The surface that this binder covered on its target, a FAS1 domain-containing protein from fabids, was mostly helical. It combined a greasy N-terminal helix with a neighbouring patch where hydrophobic side chains lay among charged and polar ones. The binder was a 76-residue minibinder that met this surface mainly through its third and fourth helices. None of these designs was made or tested, and both the structures and the binding effects are predictions.

The target sequence was: MFMIFLVLLILSFSESKRTPQVTTRANGGVDDHTDLESAIMEMRSNSYHGFAILLQMLDHTWQPTGTSLTFFVPSDSELSQHPILAYRLQTFLLSHAMPMSLQFNDLVHFPNGTLVPSAQPNRMIRIRNRGRGEFFVNNARIVAPNVCLNSSVKCHGIDKVINYA

The starting binder was: MSEVERAKELFYDFLAQRGVDPEEFKSALEENDGKYLEFFEQAMEKLVQRAEATGRSLEDVIALTAEDFVFFPRSQ

Predicted complex (target, then binder):
């Protein structure tokens, strides 16, 4: 029962142990905190509890100040089947994000086959756009568009964890 | 009591409010030679830091996280 929650908690511990104490934090994060916190609340309201927990475990210093984001959020059942190692938490979360604010209507303007950078350096997301019911980010289908809309941080529910070849 | 210990007690209280036996949860944390308890304490420390960074009360942060935990499926 508790093993999966503890695996999520383990993920946050690796980031702490790198001890970026020298990371004088970005001081301008008040607006960023509000926008990310709004998206986390929207994830909760739509039953995306696992990803909400993971985002809360990240050190806020990873966030670019004032940057718009779009998250692609795996379902809780998908997360429960794919434990994430603690040393990969930041990479995992940034690999499920684009560094721009894109609601679903923005996404559908990307032509099929477009490569868009993820928020993780050196990882690209390939759009497969074959209509509203067949829109993919890499291997993952968007199944719940526009879960987060209330701030500059947008999010969409996906059916699988995103793979990178 | 330290902020981390206060966060832990809040988490247990919110679990109880949601029908999860906190003594059963505490017992599970003692497994694996106490490593699960150590991880839980480090997670509580992170939530204390997040409450400070976001200006939210520790009570609110812990309540929402405990609710997330209760709704997260435990199929494995």
């Amino acid at each position: 029962m508790f093993m999966i929650f503890l695996v999520l908690l383990i993920l946050s511990f690796s980031e702490s142990k790198r001890t970026p104490q020298v990371t004088t934090r970005a001081n301008g994060g008040v607006d960023d905190h509000t926008d990310l916190e709004s998206a986390i609340m929207e994830m909760r309201s739509n039953s995306y509890h696992g990803f909400a927990i993971l985002l809360q475990m990240l050190d806020h210093t990873w966030q670019p100040t004032g940057t718009s984001l779009t998250f692609f959020v795996p379902s809780d059942s998908e997360l429960s089947q794919h434990p994430i190692l603690a040393y990969r938490l930041q990479t995992f979360l940034l690999s499920h994000a684009m560094p721009m604010s894109l609601q679903f209507n923005d996404l559908v303007h990307f032509p099929n086959g477009t490569l868009v950078p993820s928020a993780q350096p050196n990882r690209m997301i390939r759009i497969r756009n074959r209509g509203r019911g067949e829109f993919f980010v890499n291997n993952a289908r968007i199944v719940a568009p526009n879960v987060c809309l209330n701030s500059s941080v947008k999010c969409h529910g996906i059916d699988k964890v995103i793979n990178y070849a | 009591m330290s902020e981390v210990e206060r966060a832990k007690e809040l988490f247990y209280d919110f679990l109880a409010q949601r029908g999860v036996d906190p003594e059963e949860f505490k017992s599970a944390l003692e497994e694996n030679d106490g490593k699960y308890l150590e991880f839980f304490e480090q997670a509580m420390e992170k939530l204390v830091q997040r409450a400070e960074a976001t200006g939210r009360s520790l009570e609110d942060v812990i309540a929402l996280t405990a609710e997330d935990f209760v709704f997260f499926p435990r199929s494995q």

A script chose the swaps. Each variant was built from, and compared with, the parent sequence, meaning the best design up to that point.

The first variant changed Arg74 to Ser in the binder's fourth helix, where the arginine had rested against target Met1. Against the parent sequence, the swap was predicted to leave a far poorer binder. The variant could not be placed reliably on the target. Serine lacks arginine's reach and charge, but the lost contact alone hardly explained so large a drop.

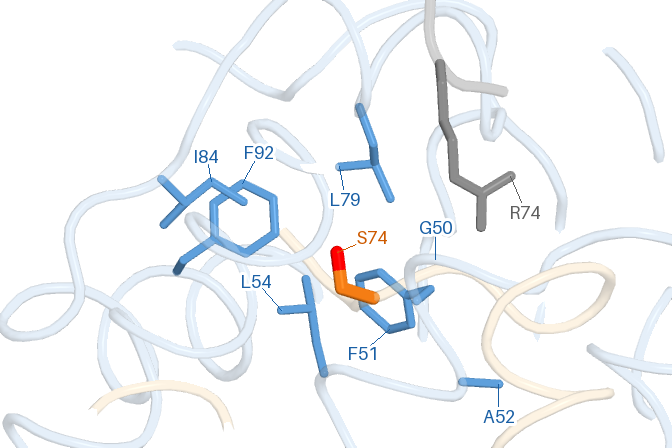
Arg74 to Ser, with the old side chain in gray, the new one in orange, and target residues including Phe51, Leu54 and Leu79 in blue. Here and below, any dashes link polar atoms that lie close in one sampled model; only those that persist from model to model count as bonds in the text.

Phe39 to Asp replaced a third-helix ring that had lain against target Ile10 and Phe13. The predicted outcome was a binder far looser than the parent sequence. No dependable bound arrangement emerged, probably because a carboxylate is costly to strip of water and offers little to hydrophobic neighbours.

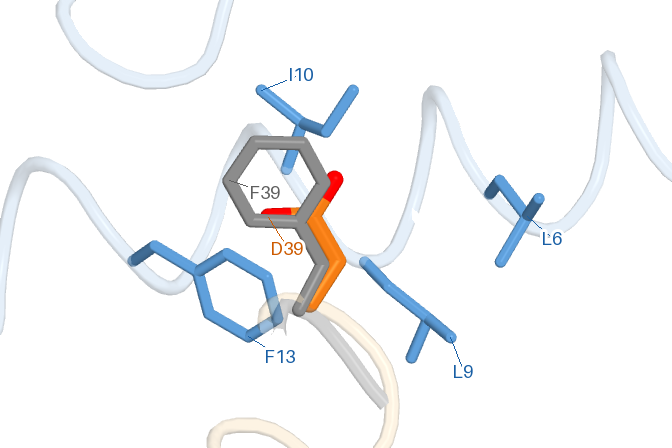
Phe39 to Asp, beside target Leu6, Leu9, Ile10 and Phe13.

Phe71 to Arg altered a fourth-helix residue that had touched target His49. With this swap made, binding was expected to be far better, and the variant became the parent sequence. Arg71 still touched His49, while the binder shifted and its Ala53 and Thr54 let go of target His33. A flexible, charged side chain may have suited this polar spot better than a ring, though the contacts did not account for the size of the gain.

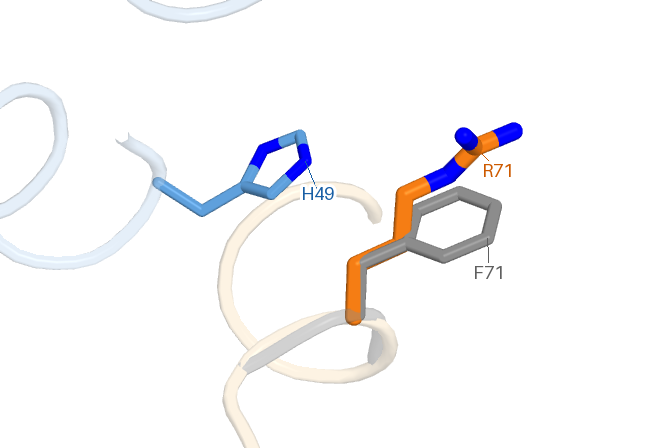
Phe71 to Arg, shown with target His49.

Pro73 to Tyr, also in the fourth helix, removed a proline that had sat against target Asp76. Under this swap, the predicted affinity moved upward, and Tyr73 was carried forward. The binder shifted again, and the tyrosine met target Phe2. Binder Phe25 and Ala28 also reached Phe2, binder Phe39 gained contact with target Ile10, and binder Phe72 left target Leu79. Proline restricts the backbone, so replacing it may have helped the binder settle against the target's N-terminal helix.

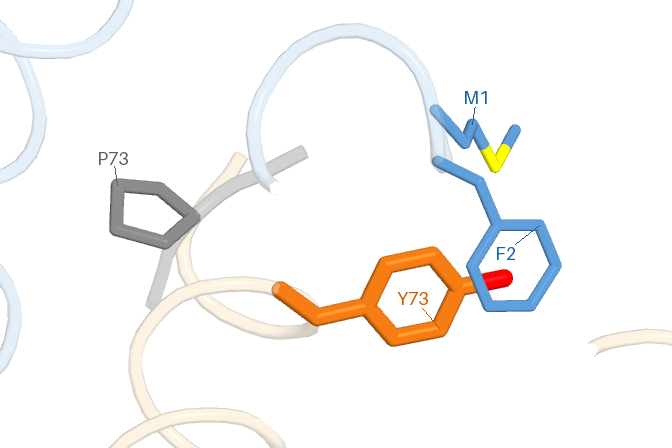
Pro73 to Tyr, with target Met1 and Phe2.

Thr65 to Phe changed a fourth-helix residue that had hydrogen-bonded to target Gln56. This variant was modelled as binding the target more tightly, and it became the parent sequence. The ring nestled against target Ile53, Gln56 and Met57, and a backbone hydrogen bond linked the position to Gln56. Binder Phe72 also gained contact with Ile53, while binder Asp68 lost its packing against target His49. The larger side chain probably covered hydrophobic surface that threonine had left unused.

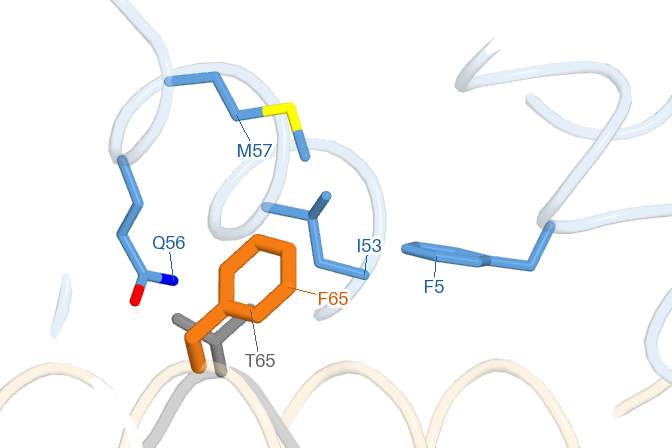
Thr65 to Phe, among target Phe5, Ile53, Gln56 and Met57.

One helical turn along, Phe69 to Glu replaced a ring that had leaned on target Phe2 and Phe5. The variant's computed affinity was far lower than the parent's. Its position on the target became uncertain, which suggested that this aromatic cluster could not accept a charge in place of a ring.

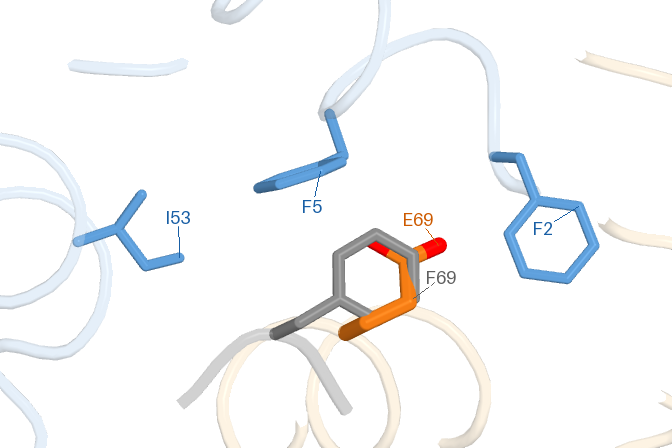
Phe69 to Glu, near target Phe2, Phe5 and Ile53.

Asp68 to Met changed a fourth-helix residue that had formed a salt bridge with target Arg44, hydrogen-bonded to target His49 and Gln56, and touched target Ile53. The swap was predicted to leave a much poorer binder than the parent sequence. No convincing complex was found. Methionine cannot form a salt bridge and accepts hydrogen bonds poorly, so the polar network was presumably lost.

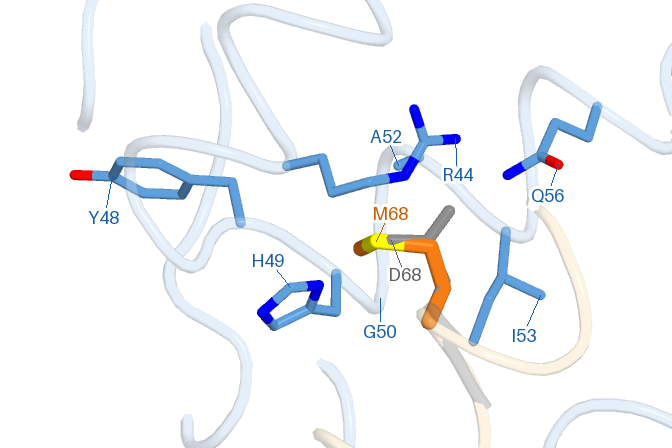
Asp68 to Met, with target residues including Arg44, His49, Ile53 and Gln56.

Tyr36 to Ala shortened a third-helix side chain that had contacted target Ile10. The predicted result was binding on par with the parent sequence, which was retained. Alanine only grazed target Leu6 and Ile10. The tyrosine ring had apparently contributed little, a reminder that a residue can touch the target without carrying the interface.

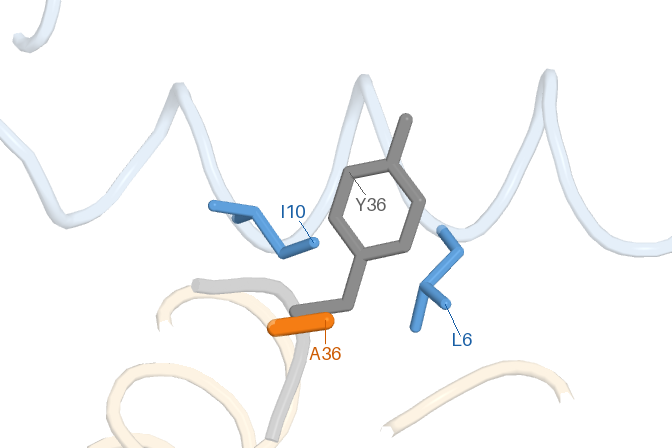
Tyr36 to Ala, beside target Leu6 and Ile10.

Glu38 to Pro fell at a third-helix position with no lasting target contact. With proline there, binding was expected to be comparable, and the swap was not kept. Proline made no stable contact either, although the binder shifted and its Glu67 reached target Arg44. Proline usually strains a helix, and the contacts did not show why it was tolerated here.

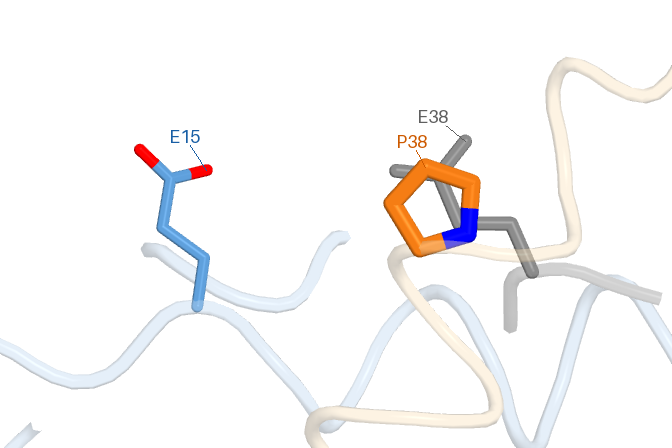
Glu38 to Pro, shown with target Glu15.

Asp68 to Glu lengthened the acidic side chain that had engaged target Arg44, His49, Ile53 and Gln56. Under this swap, the computed affinity fell steeply. The variant had no well-defined binding position. Since the charge was unchanged, geometry was the likely cause: an extra methylene group could have pushed the carboxylate out of line with its partners.

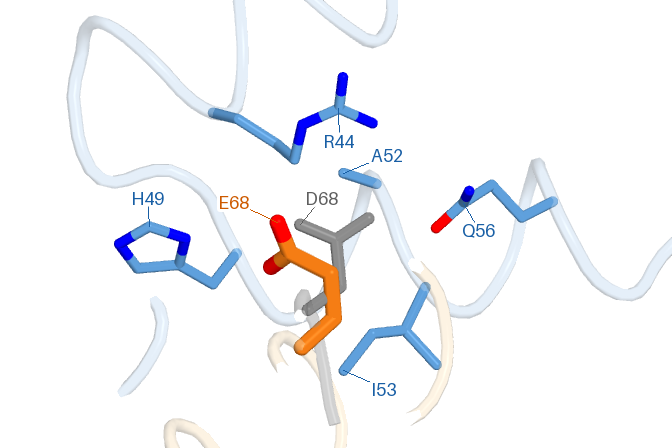
Asp68 to Glu, among target Arg44, His49, Ala52, Ile53 and Gln56.

Ala43 to Tyr enlarged a third-helix residue that had sat against target Phe13 and Met57. This variant was predicted to hold the target far more loosely. It could not be positioned with any certainty. Alanine's methyl group probably fitted a narrow space between the two proteins, where a tyrosine ring would have forced them apart.

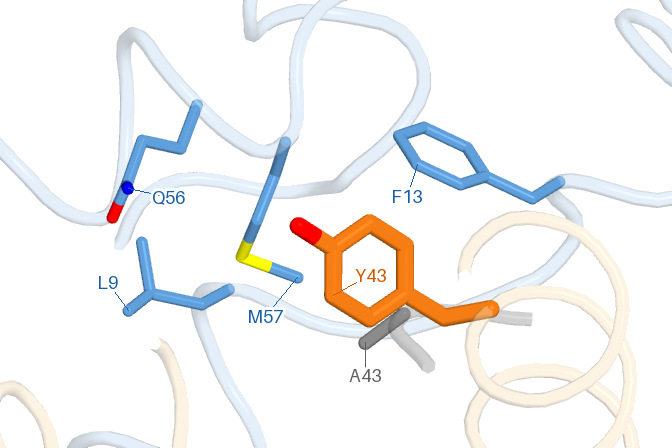
Ala43 to Tyr, with target Leu9, Phe13, Gln56 and Met57.

Arg50 to Asn replaced a third-helix residue that had made a salt bridge with target Glu37 and lain against target Gln56. The variant's predicted affinity was similar to the parent's, so Arg50 stayed. In a shifted complex, asparagine hydrogen-bonded to the target backbone at Gln56, Leu58 and His60. Binder Leu29 and Tyr36 reached target Leu6 and Met3, respectively, and binder Arg56 hydrogen-bonded to the backbone of target Val30. These gains may have offset the lost salt bridge.

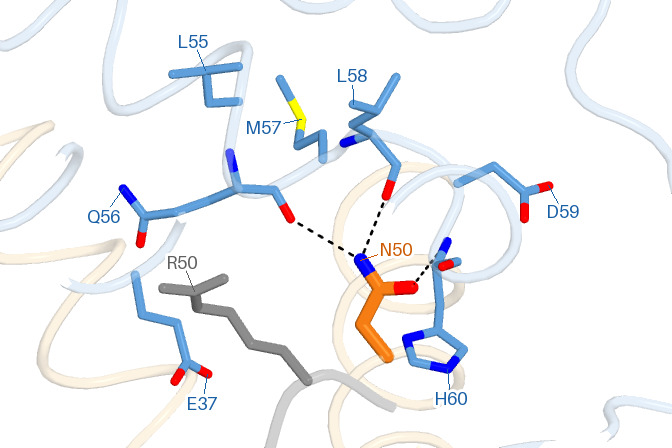
Arg50 to Asn, with target Glu37 and the stretch from Leu55 to His60.

Val20 to Leu altered a binder loop residue that had touched target Phe2. The swap was predicted to leave binding essentially unchanged, and the parent sequence stood. Leucine kept the contact, while binder Phe25 reached target Leu6 and binder Tyr36 reached target Met3. Either aliphatic side chain seemed adequate, and the added contacts brought no evident benefit.

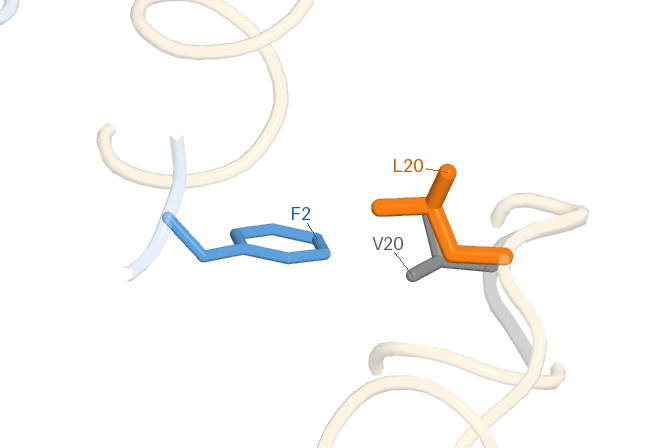
Val20 to Leu, beside target Phe2.

Tyr73 to Phe removed the hydroxyl from a ring that by then rested on target Met1 and Phe2. The computed outcome was binding about as tight as the parent's, and Tyr73 remained. Phenylalanine merely brushed target Met3, and binder Phe39 lost contact with target Phe13. Neither the hydroxyl nor the ring's exact partners seemed essential, in keeping with the idea that the earlier gain had come from replacing proline.

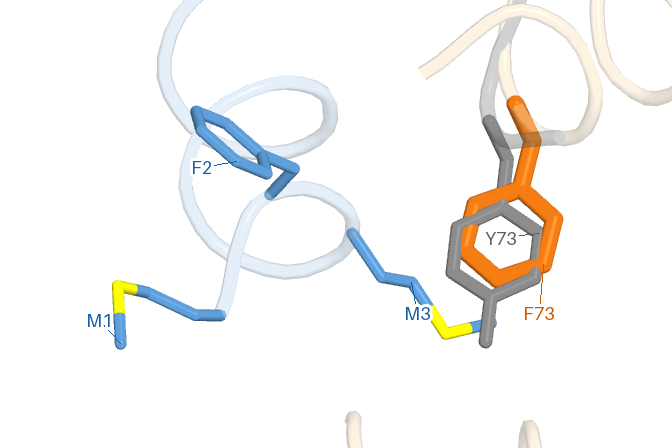
Tyr73 to Phe, with target Met1, Phe2 and Met3.

Leu64 to Val shortened a fourth-helix side chain that had lain along target Arg44. With valine in place, binding was expected to be poorer. It scarcely reached target Arg44 and Gln56. Binder Tyr36 gained contact with target Met3 and binder Gln42 hydrogen-bonded to target Ser16, but this apparently did not compensate. Valine's shorter reach and weaker preference for helices could both have contributed.

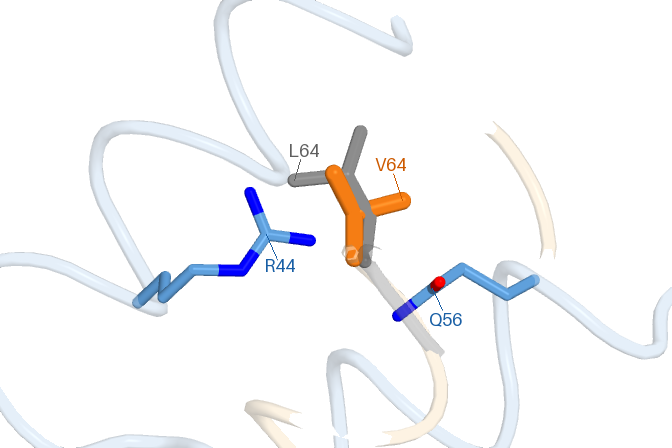
Leu64 to Val, near target Arg44 and Gln56.

Asp68 to Tyr put a ring in place of the carboxylate that had paired with target Arg44 and hydrogen-bonded to target His49 and Gln56. Under this swap, the predicted affinity dropped sharply. The binder sat differently, with tyrosine against target Gly50, Ile53, Leu54 and Met57. That hydrophobic packing seemed a poor substitute for the polar network. Together with the methionine and glutamate variants, this suggested that the site called for both aspartate's charge and its length.

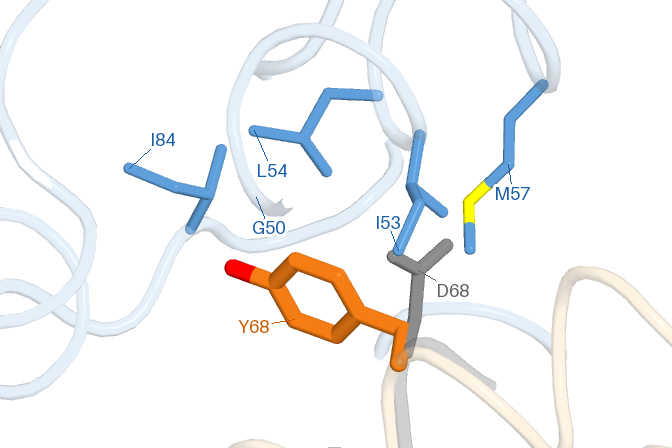
Asp68 to Tyr, with target Gly50, Ile53, Leu54, Met57 and Ile84.

Phe65 to Asp replaced the ring that had covered target Ile53, Gln56 and Met57. This variant was modelled as binding far more loosely than the parent sequence. No trustworthy placement emerged. The order at this position, phenylalanine ahead of both threonine and aspartate, fitted a hydrophobic site that rewarded a large nonpolar side chain.

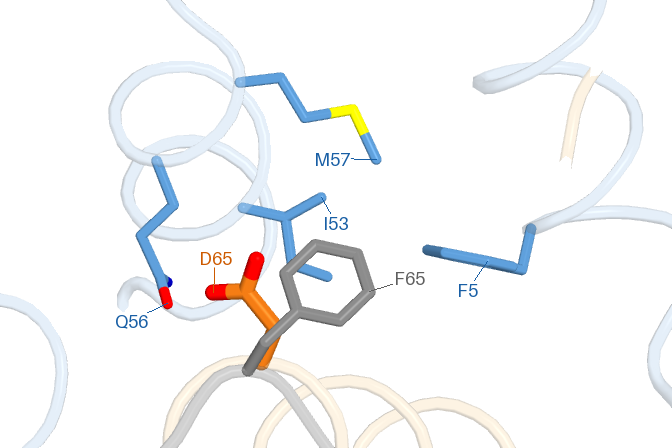
Phe65 to Asp, among target Phe5, Ile53, Gln56 and Met57.

The best design overall carried Phe71 to Arg, Pro73 to Tyr and Thr65 to Phe. It was predicted to bind far better than the starting binder, and its interface was modelled with confidence.

Its sequence was: MSEVERAKELFYDFLAQRGVDPEEFKSALEENDGKYLEFFEQAMEKLVQRAEATGRSLEDVIALFAEDFVRFYRSQ

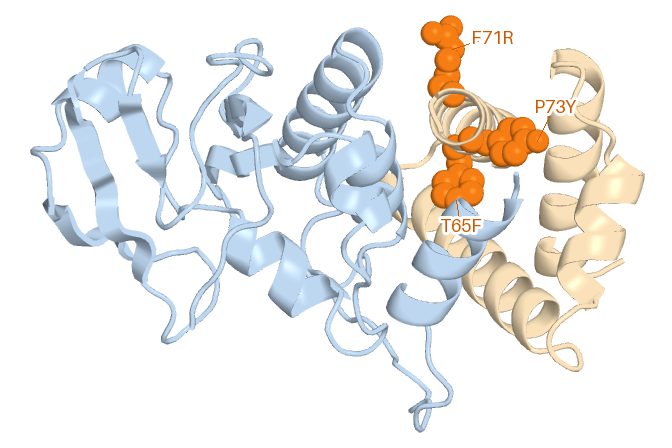
The whole final complex, with the target in pale blue, the binder in pale orange, and the changed side chains Phe65, Arg71 and Tyr73 as orange spheres.

For this target, the predictions favored hydrophobic packing around a precisely fitted polar anchor. The anchor was binder Asp68, facing target Arg44, His49 and Gln56. Phenylalanine suited binder position 39 against target Ile10 and Phe13, position 65 against target Ile53 and Met57, and position 69 against target Phe2 and Phe5. Binder Phe72 also packed broadly, though no swap tested it. Elsewhere on the binder, the predictions preferred a small residue at 43, leucine over valine at 64, and tyrosine or phenylalanine over proline at 73. They also favored arginine at 71 and 74, for reasons the contacts left unclear.

Binder positions 20, 36, 38 and 50 tolerated the swaps tried without a predicted gain. The changes that the predictions argued against were acidic side chains on the hydrophobic patches, bulk at 43, shorter side chains at 64 or 74, and every tested replacement of Asp68, even one as conservative as glutamate.